# Reading a minibinder's interface with a carrier domain

The starting design was a helical minibinder of 92 residues, modelled against a carrier domain-containing protein.

Target sequence: MKDKVEGIIFAAVDGLSHVLAQPVDCTAGSETALFGAEGQLDSMSLVSLIVSVEEAVEEAFGVAIVLASEKAMSARRSPFASVASLTEHVVTLIGEHAHA

Starting binder: SSENAKKAFLRFLKKIRDRKDKSYLETFEAFIIQEIDEIIEKGGDNPELKKIKNELKSAIEKLIKDPDNEEAKKELLKLIVKYAELKEEILN

Predicted starting complex, target first:
Amino acid sequence: MKDKVEGIIFAAVDGLSHVLAQPVDCTAGSETALFGAEGQLDSMSLVSLIVSVEEAVEEAFGVAIVLASEKAMSARRSPFASVASLTEHVVTLIGEHAHA
Amino acid sequence: SSENAKKAFLRFLKKIRDRKDKSYLETFEAFIIQEIDEIIEKGGDNPELKKIKNELKSAIEKLIKDPDNEEAKKELLKLIVKYAELKEEILN
């Protein structure tokens, strides 16, 4: 599941080329920075990424998760900082939905 | 670019409508304010950025109170475009 989720995130990141001045550099793999002080996304490209990931997760796993929740925003560490942190956040949300 | 910013925001507005969840607006506010604050921290004080930060907060908070406020939606869209243009100016 984690590898499939990470693949979804990389595909969504690649799909951002039309909202970014230049493509995201993913050579760092899971450590690829997304949003924040060292991030490669601006606020609008992050919004687009969020929508794309939620749609792809629903297609792949049949669950409607909410990435951009108050819980995510109150977390001690931002889940949107890197591919790794976003992957863990998505996996957690899928697990919570499936466990219900 | 301002056209790309508009497209991204319109797609996000569709998500807000479909979910009927104002937490998307609250999260969007946090993202854009964090971005502006980081630009100011790295590049120094910019009065136009401070002004548009306050205008964005006001428009978003009107929509949080009343998600059906079409004038606030139009205002926010204009502010997003203006912000994208200002960012381009500062980064050039």

The binder rested mainly on its first two helices. Its Phe9, Phe12 and Phe28 covered target Met44 and Val47, while its Phe31 lay among target Phe35, Leu46, Ile50, Met73 and Phe80. Polar contacts bordered this hydrophobic patch, around target Asp42 and Ser43 at one end and Glu54 and Glu55 at the other.

All structures were computed, and every change in binding reflects a model's assessment of the interface, not a measurement. Each mutant was made from the binder that was the running best and compared with it.

## Phe12 to Gln and Lys14 to Arg

In helix 1, Phe12 rested on target Val47, while Lys14 had no regular partner. Predicted affinity fell sharply. The model could not place the mutant reliably. A polar amide probably covered valine poorly, though the substitutions were not separated.

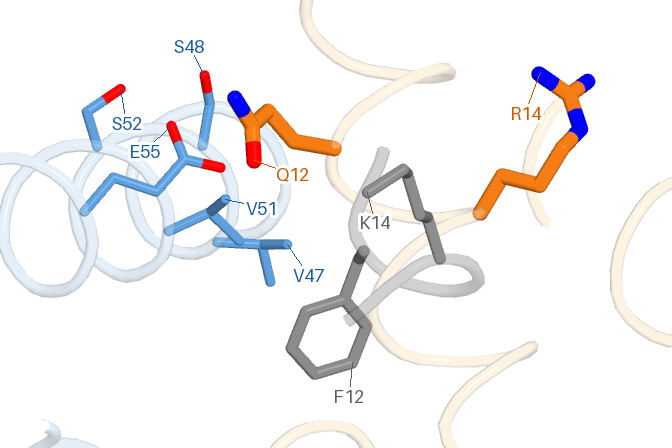
Phe12 to Gln and Lys14 to Arg, overlaid on the earlier pose near target Val47 and Val51, with old side chains gray, new ones orange and target residues blue. Only one of the repeated predictions is pictured each time, with dashes for its possible hydrogen bonds; a bond that most other predictions lack is treated as absent in the text.

## Lys15 to Arg and Glu35 to Ala

Lys15, in helix 1, touched target Val51 and formed a salt bridge with Glu54. Glu35, in helix 2, hydrogen-bonded to target Ser43, close to the like-charged Asp42. This mutant was predicted to bind much more loosely. No dependable pose emerged. Arginine kept the charge, but alanine could not supply the side-chain hydrogen bonds, a plausible cost.

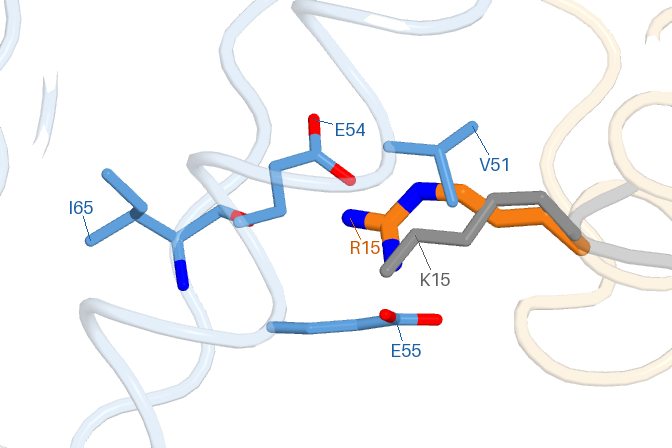
Lys15 to Arg, overlaid on the earlier pose beside target Val51, Glu54 and Glu55.

## Glu35 to Ile and Lys87 to Ile

Glu35 engaged target Ser43, and Lys87, in helix 4, paired with target Asp42. The substitutions were expected to weaken binding greatly. The placement was uncertain, perhaps because isoleucines offered this polar edge neither hydrogen bonds nor charge.

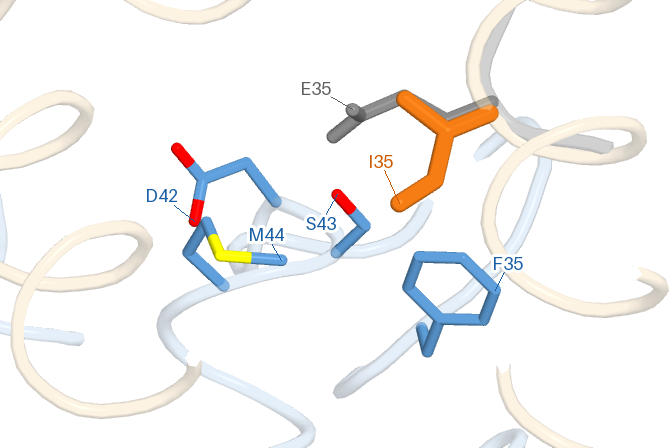
Glu35 to Ile, overlaid on the earlier pose near target Asp42 and Ser43.

## Ala8 to Ser and Ala30 to His

Ala8, in helix 1, sat against target Met44, and Ala30, in helix 2, grazed target Met73. Predicted affinity stood far above that of the running best, and both substitutions were carried forward.

Ser8 only brushed target Val19 and Met44, whereas His30 lay against Met73 and hydrogen-bonded to its backbone. The pose shifted: binder Phe12 reached target Met44, Lys15 reached target Ser48 and Ser52, and Arg11 lost its links to target Ser52 and Glu55. Histidine's reach and polar ring offered a plausible explanation, but neither substitution was tested alone.

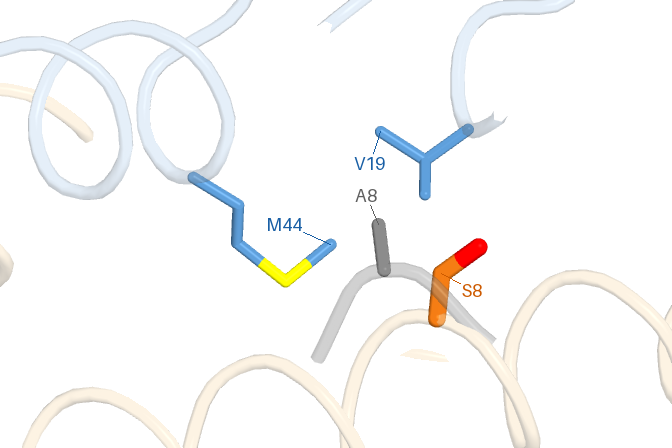
Ala8 to Ser near target Val19 and Met44, with the earlier binder overlaid on the new pose.

## Arg11 to Ile and Phe31 to Met

Arg11, in helix 1, now leaned on target Val19, and Phe31, in helix 2, contacted target Ser43 and the hydrophobic cluster around Phe80. Computed affinity worsened. Ile11 and Met31 kept most of these contacts, but binder Glu35 lost its hydrogen bonds to target Ser43. Flexible methionine may have filled the site less firmly than a ring.

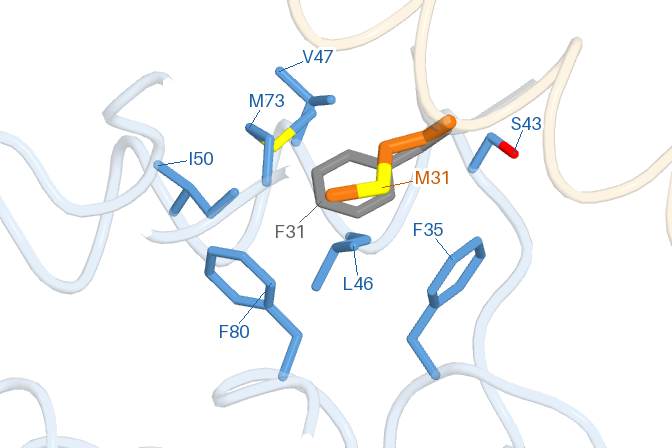
Phe31 to Met among target Phe35, Leu46, Met73 and Phe80.

## Ile16 to Val and Arg19 to Phe

Ile16, in helix 1, skimmed target Val47 and Val51. Arg19, in the following loop, touched target Val51 and paired with Glu54 and Glu55. In predicted binding, this was a large step backward. Neither new residue held a lasting contact. Removing a positive charge beside glutamates probably hurt, though shortening residue 16 may also have mattered.

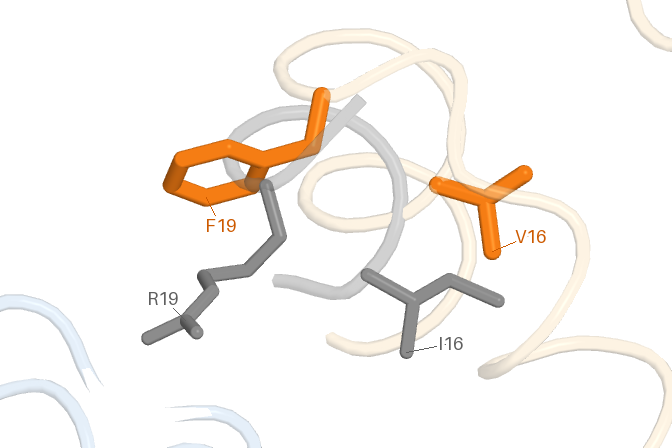
Ile16 to Val and Arg19 to Phe, with the earlier binder overlaid on the new pose and no target residue near enough to draw.

## Arg19 to Glu and Thr27 to Asp

Arg19 faced the target's glutamates, and Thr27, in helix 2, rested on target Ala68. Predicted affinity went steeply down. The model found no trustworthy arrangement. Glu19 likely met repulsion, while Asp27 would have brought charge to a largely nonpolar surface.

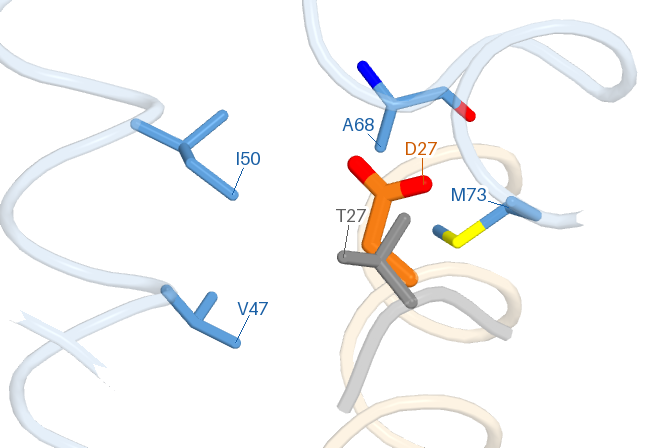
Thr27 to Asp near target Val47, Ile50, Ala68 and Met73.

## Phe9 to Asn and Arg19 to Lys

Phe9, in helix 1, covered target Met44, while Arg19 formed its salt bridges. The mutant was modelled as binding far more loosely. Its pose remained unresolved. Since lysine preserved the charge, losing the ring against methionine seemed the likelier cause.

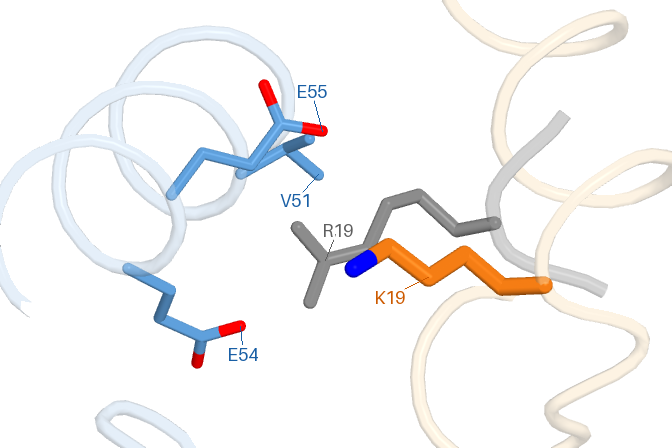
Arg19 to Lys near target Val51, Glu54 and Glu55.

## Phe12 to Val and Phe31 to Trp

Phe12 spanned target Met44 and Val47, and Phe31 occupied the hydrophobic cluster. The pair was expected to weaken binding substantially. Trp31 additionally reached target Val47 and Ile50, but Val12 lost Met44, and binder Lys15 left target Ser48 and Ser52. Valine may have been too short, or tryptophan too bulky.

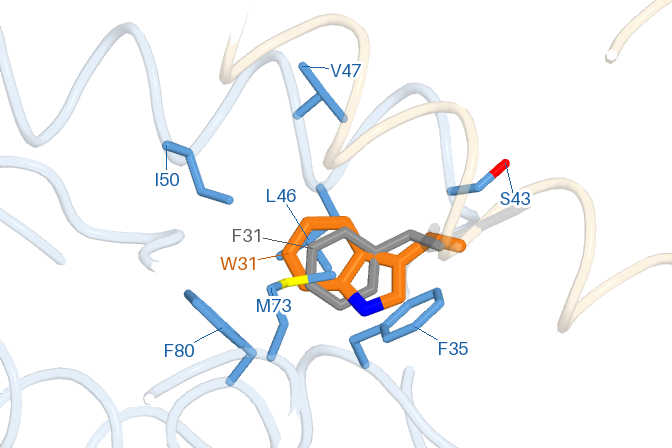
Phe31 to Trp among target Phe35, Leu46, Val47, Ile50, Met73 and Phe80.

## Phe9 to Lys and Tyr24 to Phe

Phe9 lay on target Met44. Tyr24, in helix 2, lay across target Val47 and Val51 and hydrogen-bonded to Glu54. Computed affinity stood far below that of the running best. Lys9 had no stable partner, and Phe24 kept the valines but lost Glu54. Both the nonpolar cover and the hydroxyl's bond could have mattered.

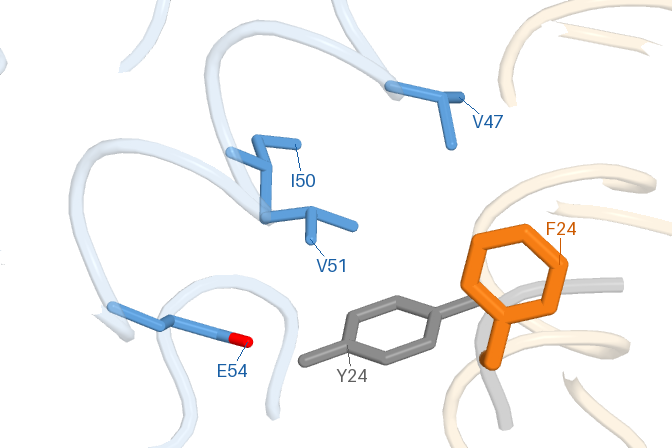
Tyr24 to Phe beside target Val47, Val51 and Glu54.

## Tyr24 to Met and Glu35 to Ile

Tyr24 linked the target's valines to Glu54, while Glu35 touched target Asp42 and hydrogen-bonded to Ser43. Predicted affinity worsened greatly. Met24 made no persistent contact, and Ile35 merely grazed Ser43. Giving up polar anchors at both ends probably loosened the fit.

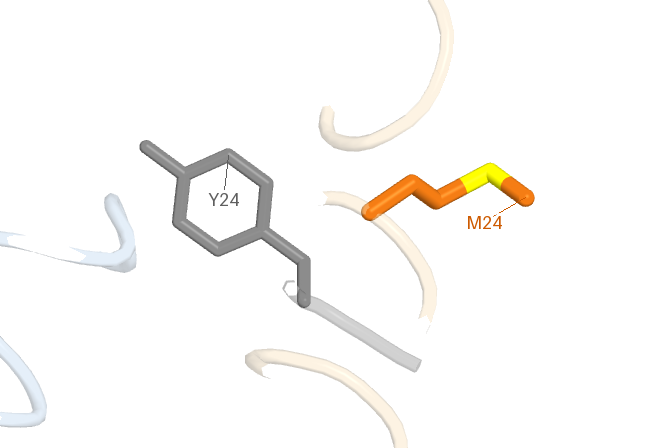
Tyr24 to Met, with the earlier binder overlaid on the new pose and no target residue within drawing range.

## Tyr24 to Leu and Ile32 to Ala

Tyr24 contacted target Val47, Val51 and Glu54. Ile32, in helix 2, touched target Ser43 and bonded to it through its own backbone. For modelled binding, this was a major setback. Leu24 retained only Val51, and Ala32 scarcely reached Ser43. Every replacement for Tyr24 had lost Glu54, suggesting a role for the hydroxyl, although each came with another substitution.

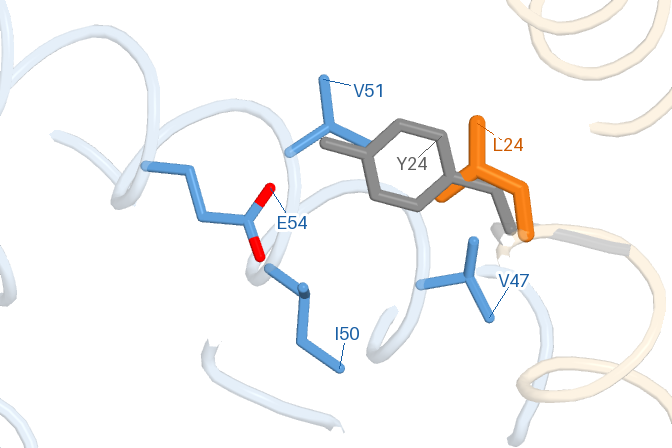
Tyr24 to Leu near target Val47, Val51 and Glu54.

## Ile16 to Leu

Ile16 made only glancing contact with target Val47 and Val51. Predicted affinity dropped sharply. Leu16 had no steady partner, binder Phe12 lost target Met44, and binder Lys15 lost target Ser48 and Ser52. The light original contact did not explain so large an effect; isoleucine's shape may have helped seat helix 1.

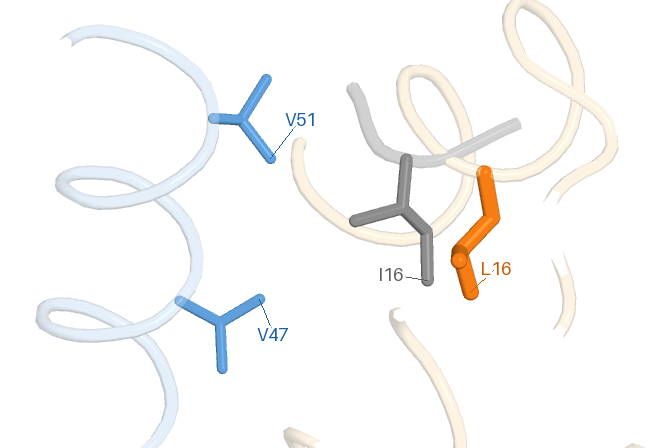
Ile16 to Leu near target Val47 and Val51.

## Ser8 to Thr and Arg19 to Glu

Ser8 brushed target Val19 and Met44, while Arg19 paired with target Glu54 and Glu55. The mutant was predicted to hold the target much more loosely. Thr8 settled against Met44, but Glu19 lost contact, and binder Phe12 and Lys15 lost partners too. Charge repulsion was again a likely contributor.

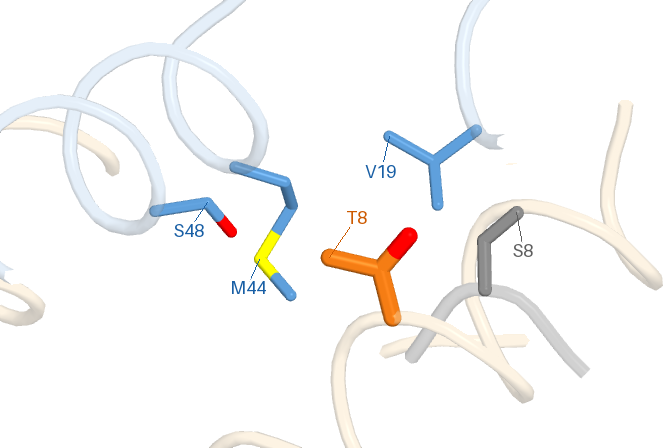
Ser8 to Thr near target Val19, Met44 and Ser48.

## Phe28 to Trp

Phe28, in helix 2, rested on target Ser43 and Met44. The substitution was expected to improve binding, and it entered the running best. Trp28 kept both contacts, reached target Val47 and hydrogen-bonded to Ser43. Binder Phe31, Ile32 and Glu35 each gave up a hydrogen bond to that serine. The indole, a broad ring with a hydrogen-bond donor, apparently suited this boundary between polar and nonpolar surface.

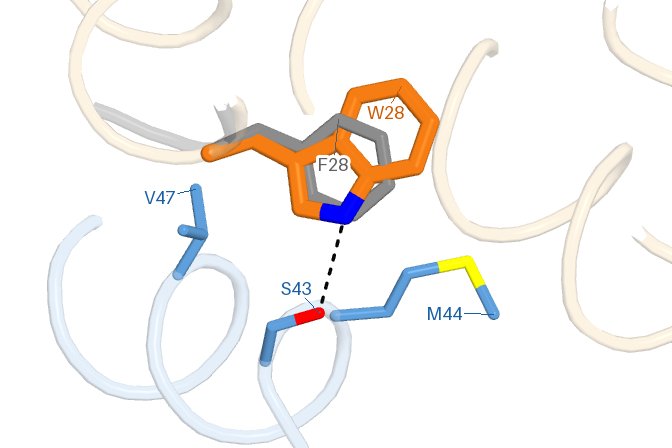
Phe28 to Trp beside target Ser43, Met44 and Val47.

## Arg19 to Lys and Thr27 to Ala

Arg19 now touched target Val51 and paired with Glu55, while Thr27 rested on target Ala68. Predicted affinity stood above that of the running best, and both substitutions were kept.

Lys19 preserved the Val51 contact and the salt bridge. Ala27 lightly touched target Val47, Ala68 and Met73, and binder Phe31 gained target Val47 and Ile50. The smaller alanine may have let helix 2 settle closer, though the credit could not be divided. Lysine's acceptability here further implicated Asn9 in the earlier mutant that combined them.

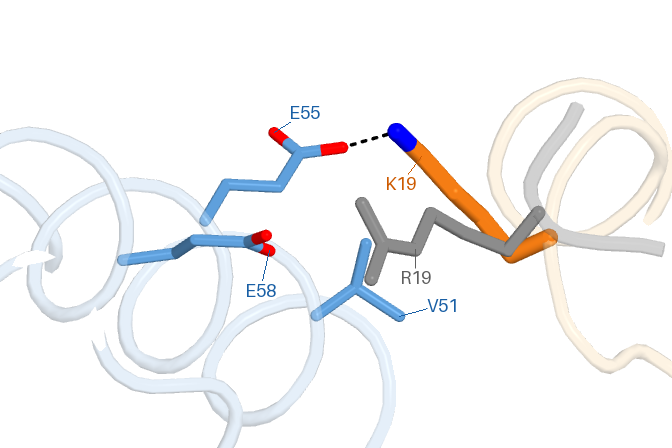
Arg19 to Lys near target Val51, Glu55 and Glu58.

## Phe12 to Tyr

Phe12 lay across target Met44 and Val47. Computed affinity worsened considerably. Tyr12 kept both contacts, while binder Lys15 lost target Ser48 and binder Glu35 regained a bond to target Ser43. These changes did not account for the size of the drop, but burying a hydroxyl against nonpolar residues could have been costly.

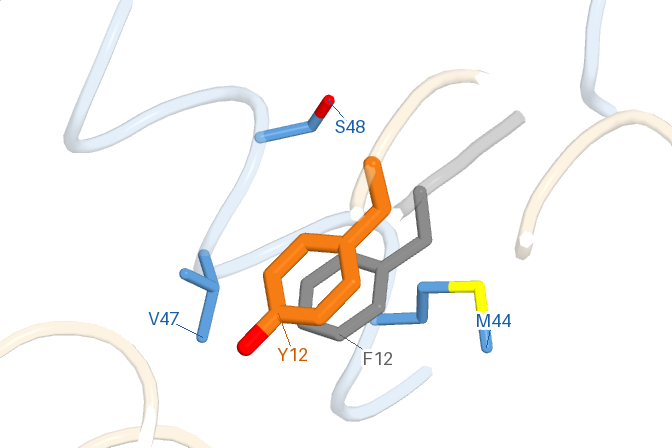
Phe12 to Tyr beside target Met44, Val47 and Ser48.

## Phe12 to Val and Lys15 to Asn

Phe12 covered target Met44 and Val47, while Lys15 touched target Ser48 and Val51 and hydrogen-bonded to Ser52. In predicted binding, this was a step backward. Val12 kept only Met44, Asn15 kept only Val51, and binder Phe9 lost target Met44. Both replacements were probably too short to span their sites.

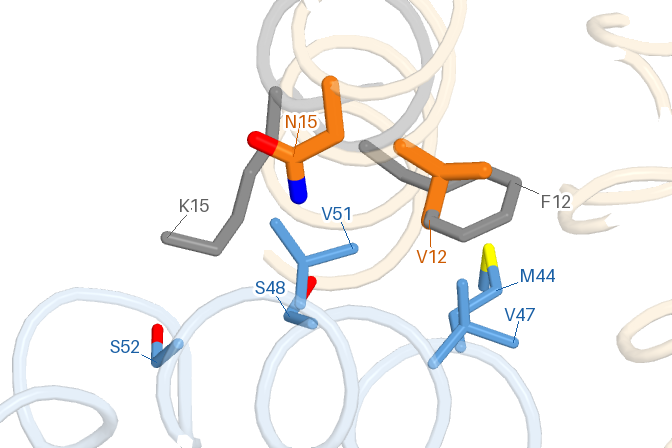
Phe12 to Val and Lys15 to Asn near target Met44, Val47, Ser48, Val51 and Ser52.

## The final design and what the target wants

The best design overall carried Ala8 to Ser, Arg19 to Lys, Thr27 to Ala, Phe28 to Trp and Ala30 to His. Its interface was modelled with confidence, and its predicted binding far exceeded that of the start.

Final binder: SSENAKKSFLRFLKKIRDKKDKSYLEAWEHFIIQEIDEIIEKGGDNPELKKIKNELKSAIEKLIKDPDNEEAKKELLKLIVKYAELKEEILN

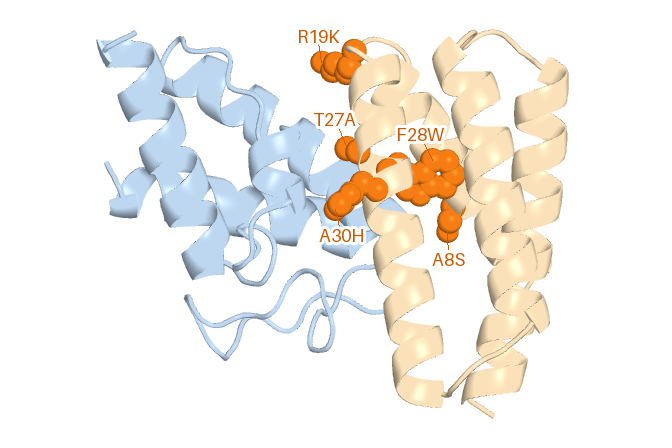
The final complex, with the target pale blue, the binder pale orange and side chains that differ from the start shown as orange spheres.

The predictions favored an aromatic center: binder Phe9 and Phe12 over target Met44, with Phe12 also on Val47, and binder Phe31 in the cluster around target Leu46, Met73 and Phe80. Around it, they favored rings able to hydrogen-bond, with Tyr24 at target Glu54, Trp28 at target Ser43 and His30 at the backbone of target Met73. The edges suited a long Lys15 reaching target Ser52, a positive residue 19 facing target Glu55, Glu35 at target Ser43, and a small, uncharged residue 27.

The predictions disfavored polar or shorter side chains in the aromatic center, acids at binder positions 19 and 27, and nonpolar replacements for Tyr24 or Glu35. Most of these lessons came from paired substitutions and remained inferences. The single substitutions gave the clearest guidance: tryptophan was favored at position 28, while even the conservative changes Ile16 to Leu and Phe12 to Tyr were predicted to weaken binding greatly.